# Nanobody substitutions against ribosomal RNA small subunit methyltransferase E

The nanobody covered a patch of ribosomal RNA small subunit methyltransferase E formed by an acidic helix, neighbouring loops and short stretches of strand, where charged side chains lay beside small hydrophobic ones.

Target sequence: MSLPVFFSTQVAEAAVGHVLTFGEDVAGHAVRVRRLGPGDELEVVDGSGTRVRGTVSSASANELGLHIASVTHTDQDQPRLVLVQALAKSDRDLQAIEAATEIGVDEVIPWAAERSIADWPAKKREKLAAKWDNVLRAASLQARRSRFPLRHDLVRGTGLTSALAETDTVYVLHEAAELKLSQALSTDSPANSSTAEESSAGEESSTPASGRIVLVVGPEGGVSDAELDALADVGAKAVLLGPTVLRSSSAGAAGLVMAQNSLGRW

Starting nanobody: DVQLVESGGGVVQPGGSLRLSCVASGYTLSRNTDGWYRQAPGKEREKVAHIGYGDRTNYADSAKGRFTISRDESKNTVYLQMNSLRPEDTAAYYCRALILNTMTYYWGQGTLVTVSS

Predicted starting complex, target first:
Amino acid sequence: MSLPVFFSTQVAEAAVGHVLTFGEDVAGHAVRVRRLGPGDELEVVDGSGTRVRGTVSSASANELGLHIASVTHTDQDQPRLVLVQALAKSDRDLQAIEAATEIGVDEVIPWAAERSIADWPAKKREKLAAKWDNVLRAASLQARRSRFPLRHDLVRGTGLTSALAETDTVYVLHEAAELKLSQALSTDSPANSSTAEESSAGEESSTPASGRIVLVVGPEGGVSDAELDALADVGAKAVLLGPTVLRSSSAGAAGLVMAQNSLGRW
Amino acid sequence: DVQLVESGGGVVQPGGSLRLSCVASGYTLSRNTDGWYRQAPGKEREKVAHIGYGDRTNYADSAKGRFTISRDESKNTVYLQMNSLRPEDTAAYYCRALILNTMTYYWGQGTLVTVSS
Repeated sequence: MSLPVFFSTQVAEAAVGHVLTFGEDVAGHAVRVRRLGPGDELEVVDGSGTRVRGTVSSASANELGLHIASVTHTDQDQPRLVLVQALAKSDRDLQAIEAATEIGVDEVIPWAAERSIADWPAKKREKLAAKWDNVLRAASLQARRSRFPLRHDLVRGTGLTSALAETDTVYVLHEAAELKLSQALSTDSPANSSTAEESSAGEESSTPASGRIVLVVGPEGGVSDAELDALADVGAKAVLLGPTVLRSSSAGAAGLVMAQNSLGRW
Repeated sequence: DVQLVESGGGVVQPGGSLRLSCVASGYTLSRNTDGWYRQAPGKEREKVAHIGYGDRTNYADSAKGRFTISRDESKNTVYLQMNSLRPEDTAAYYCRALILNTMTYYWGQGTLVTVSS
């Protein structure tokens, strides 16, 4: 059985052999819902790469003491995987980012695409963004991730390119494309790059480790012509996932698995 | 090789009509985006109309209700039907293709439209 994982920013102060005391934020779920008590093991992560493991030393409705057995820190994998996800009704965009989080996405960008039916009106924007944050955190804890995906601010229409950098490798999923994502990833893969191969012995490569792989998933109504123009201007490639058409809620996850595989991570 | 050749420009009186043609080669019209742009002397080039995958169309506000973009795969030709022309429609009109698989733009050389009394 995997250890249960909880979230607290307090773990930055954790030291092996000491007891760290958590308030209601951890105790509420760990004690009241999970019914953990003295002698039980659990983990706490800060969402930024720190993970502690320990044994409960004391437990109450509002407080949990944890005797720290280990503290580990995990760096951000490079290249980062980014999902630009068009907003969708019926929580389909939430389903997309939940699955993406389980697959190991590093960043998500909510996108009010021109053909999206769903939107984040100004009055509700912070509430809707928080809903994404809650999904990302919950999915991260379930997947036992110590580093949660970064959620970017909402981008709109052609403005999605404001969240992209020249160093990014950008793929837009489009049903009319003929280039398969798997083929594009094989050509662009760091494992196939002469820079990656040549620097394996060098450790401190002069090549920047800053590139991201960005997947753009449009709404059910498709990416607009103006959005395609903007993506073309930043060097995006239009790609197809496979022989069947995937829903907007599934396409990102499938593309992320292909990206993880091309990087040798999966 | 992608190539685009416009024709059908000319001089017309206000309220008149013209049909522009853009003969395309080197790509499949139905899988890509084609458009018409225009540029008056001393002004920036601006979108007039696009036709993309599934023959979905989009028009600039200045063109809505007066202009119609279409294409005919069998003739490799993109059309712009311009009705109710006004003096401010006077410009060089350019055909543009966005080739989806390479995300690359190609432009025609242009055809001149003059609307004057």

All structures and outcomes here were computed by modelling, and none was measured in an experiment. Numbering is sequential along each chain and follows no antibody scheme. Every substitution was in the nanobody, and each trial was compared with the reference, the best design up to that point.

## Trial 1: T33K+L100S

T33K+L100S was predicted to impair binding severely. In the reference, CDR1's T33 rested against target D225, and CDR3's L100 lay among target H174, A176, A177, L228 and A238. The variant could not be placed reliably. Serine may have left that largely hydrophobic pocket empty, or lysine may have been too long despite its complementary charge.

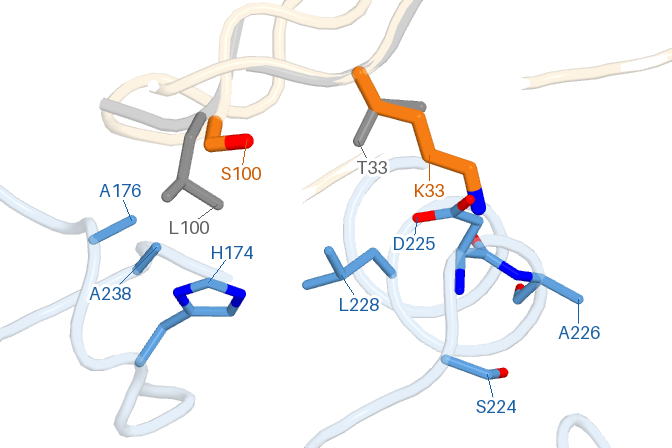
L100S and T33K laid onto the reference pose near target H174, D225 and L228, with old side chains gray, new ones orange and target residues blue. Throughout, dashed lines are the polar contacts of just the one model drawn; the text goes by what most predictions agree on, which may be fewer bonds.

## Trial 2: R31K+R56Y

Predicted binding improved with R31K+R56Y, which became the reference. In CDR1, K31 kept the salt bridge to target E178 but lost arginine's hydrogen bond to the target A176 backbone. In CDR2, R56 had bonded to the target G221 backbone while sitting near the like-charged target R115; Y56 instead lay against R115. Relief of that repulsion plausibly helped, though neither substitution was tested alone.

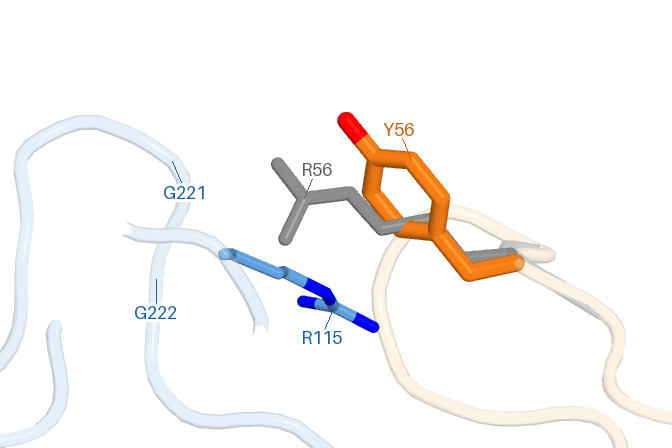
R56Y beside target R115, G221 and G222.

## Trial 3: T33V+Y105T

For T33V+Y105T, the model predicted a large impairment of binding. The reference's T33 hydrogen-bonded to target D225, while Y105 in CDR3 bonded to target D233 and the D229 backbone. No dependable pose emerged for the variant. Valine lacks threonine's hydroxyl, and threonine lacks tyrosine's reach, so either could have loosened the hold on the helix.

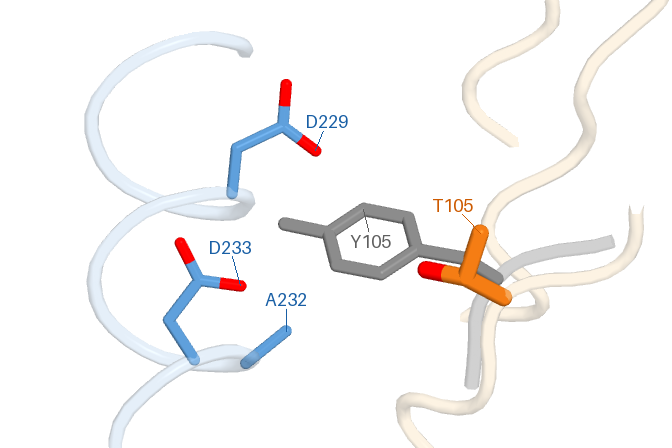
Y105T with target D229, A232 and D233.

## Trial 4: N101D+Y105R

N101D+Y105R, both in CDR3, was predicted to improve binding and was carried forward. R105 preserved the bond to the target D229 backbone and added salt bridges to D229 and D233. D101 still bonded to the target E178 backbone, but traded asparagine's side-chain bond for a like-charge approach. Nanobody M103 also gained contact with target L228. The salt bridges probably outweighed any repulsion, although the pair was not separated.

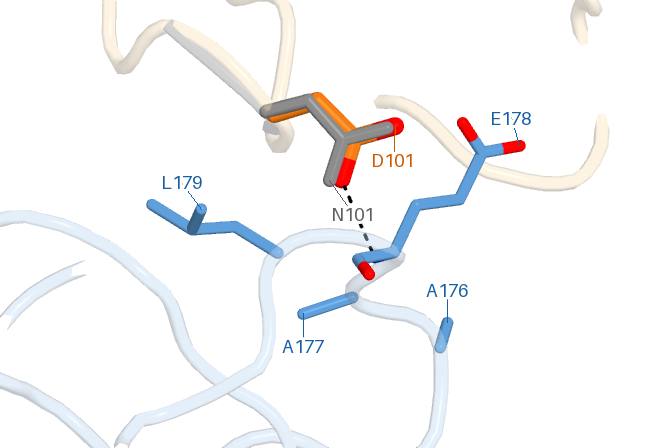
N101D beside target A176, A177, E178 and L179.

## Trial 5: L100Y+R105S

Binding was predicted to suffer greatly from L100Y+R105S. These CDR3 positions had filled the pocket between target H174 and L228 and paired with the helix aspartates. The variant's placement was too uncertain to read contacts from. Tyrosine may have crowded the pocket, and serine could not supply arginine's charge.

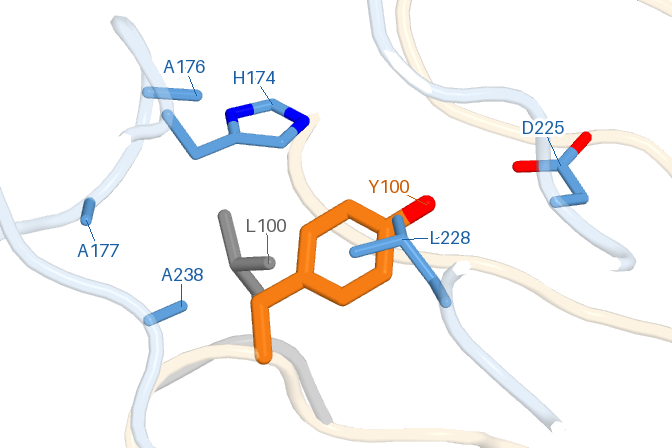
L100Y laid onto the reference pose among target H174, A176, L228 and A238.

## Trial 6: K31S+Y53F

K31S+Y53F was predicted to impair binding sharply. K31 had touched target A176 and paired with E178, while CDR2's Y53 lay along target H174, E175 and A176, hydrogen-bonding to E175. The model found no convincing pose. Removing a charge and a hydroxyl together may have cost too much of the polar attachment to this loop.

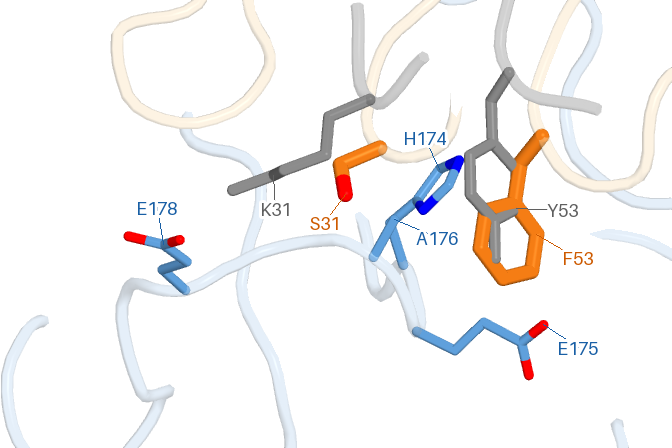
Y53F and K31S near target H174, E175, A176 and E178.

## Trial 7: Y53H+Y56H

With Y53H+Y56H in CDR2, predicted binding was impaired, and the reference stood. H53 retained tyrosine's contacts with target H174, E175 and A176, including the hydrogen bond, and H56 still met target R115. The smaller rings may have covered less surface, but the contacts did not explain the decline.

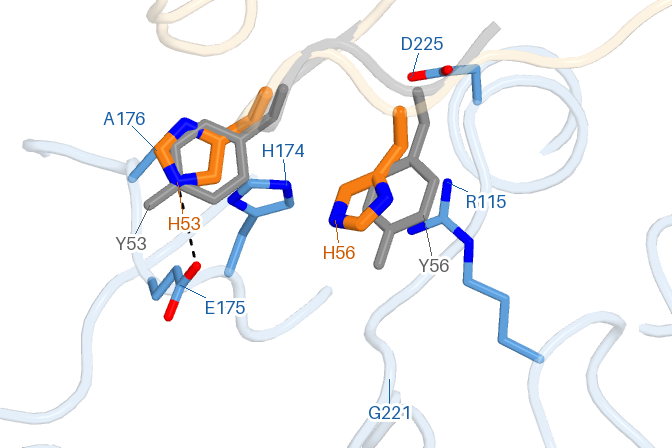
Y53H and Y56H with target R115, H174, E175 and A176.

## Trial 8: D101K+R105S

A large impairment of binding was predicted for D101K+R105S. Both CDR3 residues had made backbone hydrogen bonds, D101 to target E178 and R105 to target D229, and the variant had no trustworthy pose. Lysine might have complemented E178, but serine gave up the helix salt bridges. R105S also featured in trial 5, making it a suspect without isolating it.

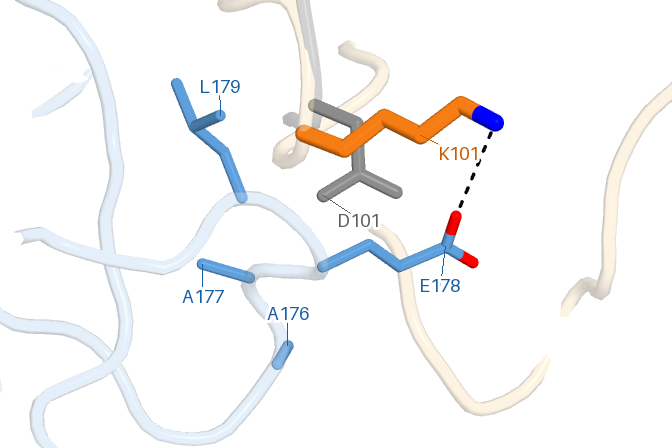
D101K beside target A176, A177, E178 and L179.

## Trial 9: T33I+Y53L

The model predicted that T33I+Y53L would impair binding heavily. The hydroxyl-bearing T33 and Y53 had hydrogen-bonded to target D225 and E175, respectively. No reliable complex was obtained with their replacements, whose hydrocarbon side chains were probably poor partners for those carboxylates.

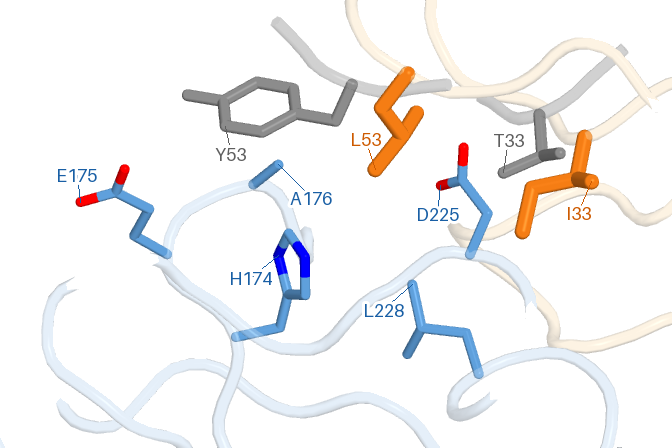
Y53L and T33I near target H174, E175, A176 and D225.

## Trial 10: N58D+L98F

N58D+L98F was predicted to improve binding and became the reference. Position 58 in CDR2 had no consistent target contact before or after. In CDR3, F98 kept leucine's contacts with target L228 and D229 and extended to A232, while nanobody M103 lost touch with target L228 and A238. Broader coverage of the helix was the likelier cause, though an indirect effect of D58 remained possible.

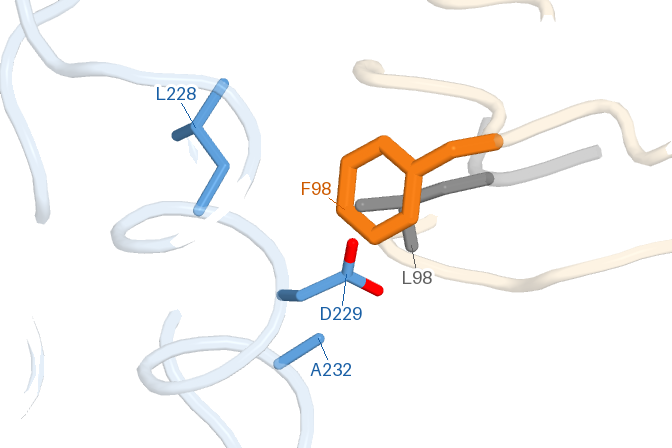
L98F against target L228, D229 and A232.

## Trial 11: D101N+M103W

Predicted binding was greatly impaired by D101N+M103W in CDR3. M103 had contacted target L231, A232 and A236. W103 left L231, reached V172, L228, K237 and A238, and bonded to the A236 backbone. However, N101 lacked aspartate's bond to the target E178 backbone, K31 lost its salt bridge, and L100 lost target H174 and A177. Since earlier references had accommodated N101, the bulky tryptophan may have displaced its neighbours.

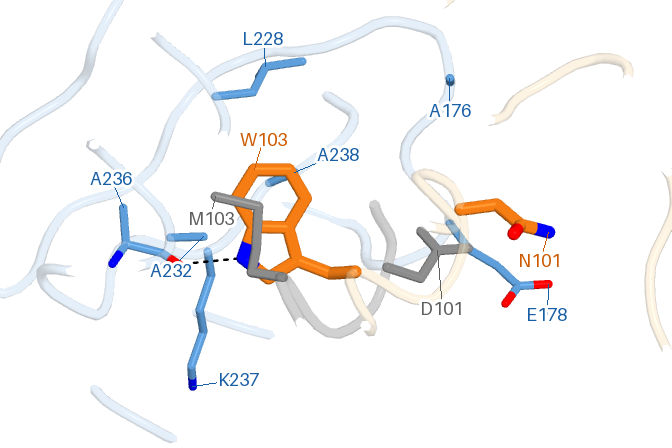
M103W and D101N near target E178, L228, A232 and A236.

## Trial 12: Y56F+F98W

Y56F+F98W brought a steep predicted impairment of binding. F56 still lay against target R115, and W98 met the same helix residues as phenylalanine. Nanobody H50 gained a hydrogen bond to target D225, while L100 lost target L228. The larger ring may have nudged L100 aside, but these modest changes hardly accounted for the size of the drop.

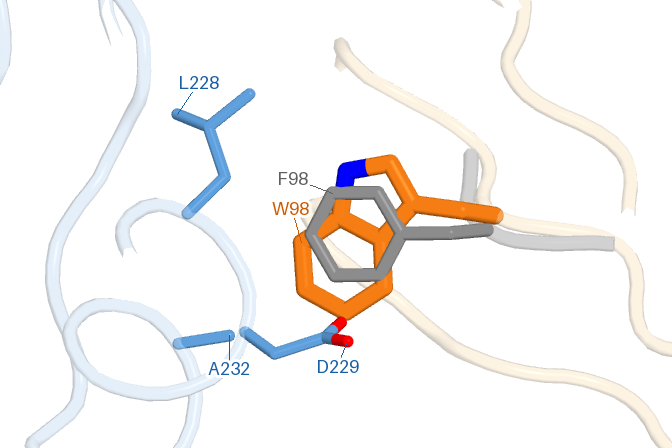
F98W against target L228, D229 and A232.

## Trial 13: Y56D+L100F

Binding was predicted to be markedly impaired with Y56D+L100F. D56 replaced ring contact with a salt bridge to target R115, but F100 lacked leucine's contacts with target A177 and A238. Nanobody T33 also parted from target D225, and Y53 from target H174. A poorly seated phenylalanine could have shifted the interface, although D56 may have contributed.

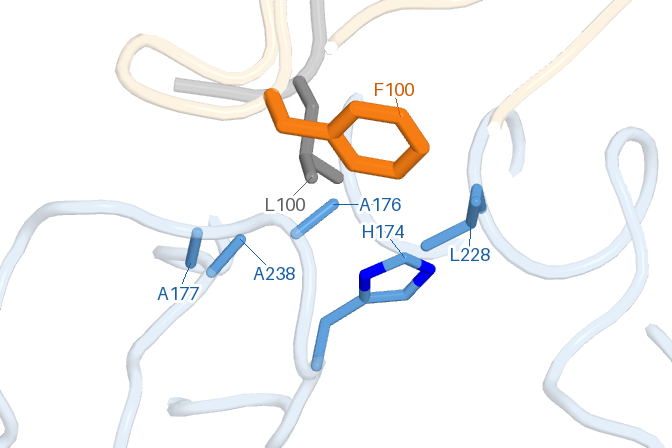
L100F among target H174, A176, A177, L228 and A238.

## Trial 14: Y56F+R105D

Y56F+R105D was predicted to impair binding substantially. F56 stayed against target R115, whereas D105 made no lasting contact, giving up arginine's links to target D229 and D233. F98 also lost D229, despite added contacts from K31 to target E178 and M103 to target A238. Charge reversal beside the acidic helix was a likely cause, but Y56F, shared with trial 12, could not be cleared.

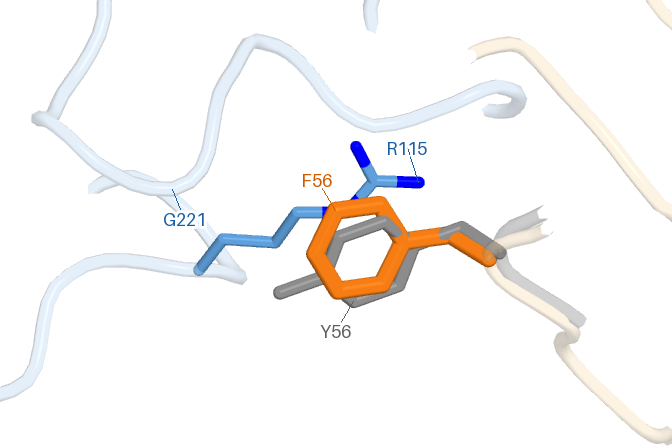
Y56F beside target R115 and G221.

## The resulting design and what the target favors

The best design came from trial 10 and carried R31K+R56Y+N58D+L98F+N101D+Y105R. Its interface was modelled with confidence, and its predicted binding was far better than that of the starting nanobody.

Final nanobody: DVQLVESGGGVVQPGGSLRLSCVASGYTLSKNTDGWYRQAPGKEREKVAHIGYGDYTDYADSAKGRFTISRDESKNTVYLQMNSLRPEDTAAYYCRAFILDTMTRYWGQGTLVTVSS

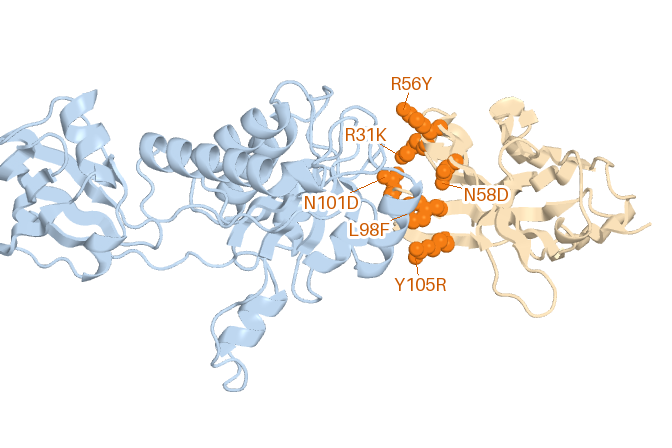
The whole final complex, with the target pale blue, the nanobody pale orange and side chains that differ from the start as orange spheres.

Because substitutions came in pairs, preferences at single positions remain inferences. The predictions favored a hydrophobic CDR3 centre of measured size: nanobody F98 on the helix, L100 in the pocket between target H174 and L228, and M103 by target L231 and A232. Around it, they favored positive side chains facing acids, with K31 at target E178 and R96 and R105 at the helix aspartates. The hydrogen-bonding T33 and Y53 suited target D225 and E175, Y56 suited target R115, and aspartate or asparagine at 101 could bond to the target E178 backbone.

The predictions argued against tryptophan at nanobody positions 98 or 103, serine or aromatic rings at 100, short or acidic side chains at 105, and loss of hydrogen bonding at 33 or 53. They also disfavored variants that gained a new contact while unsettling established ones.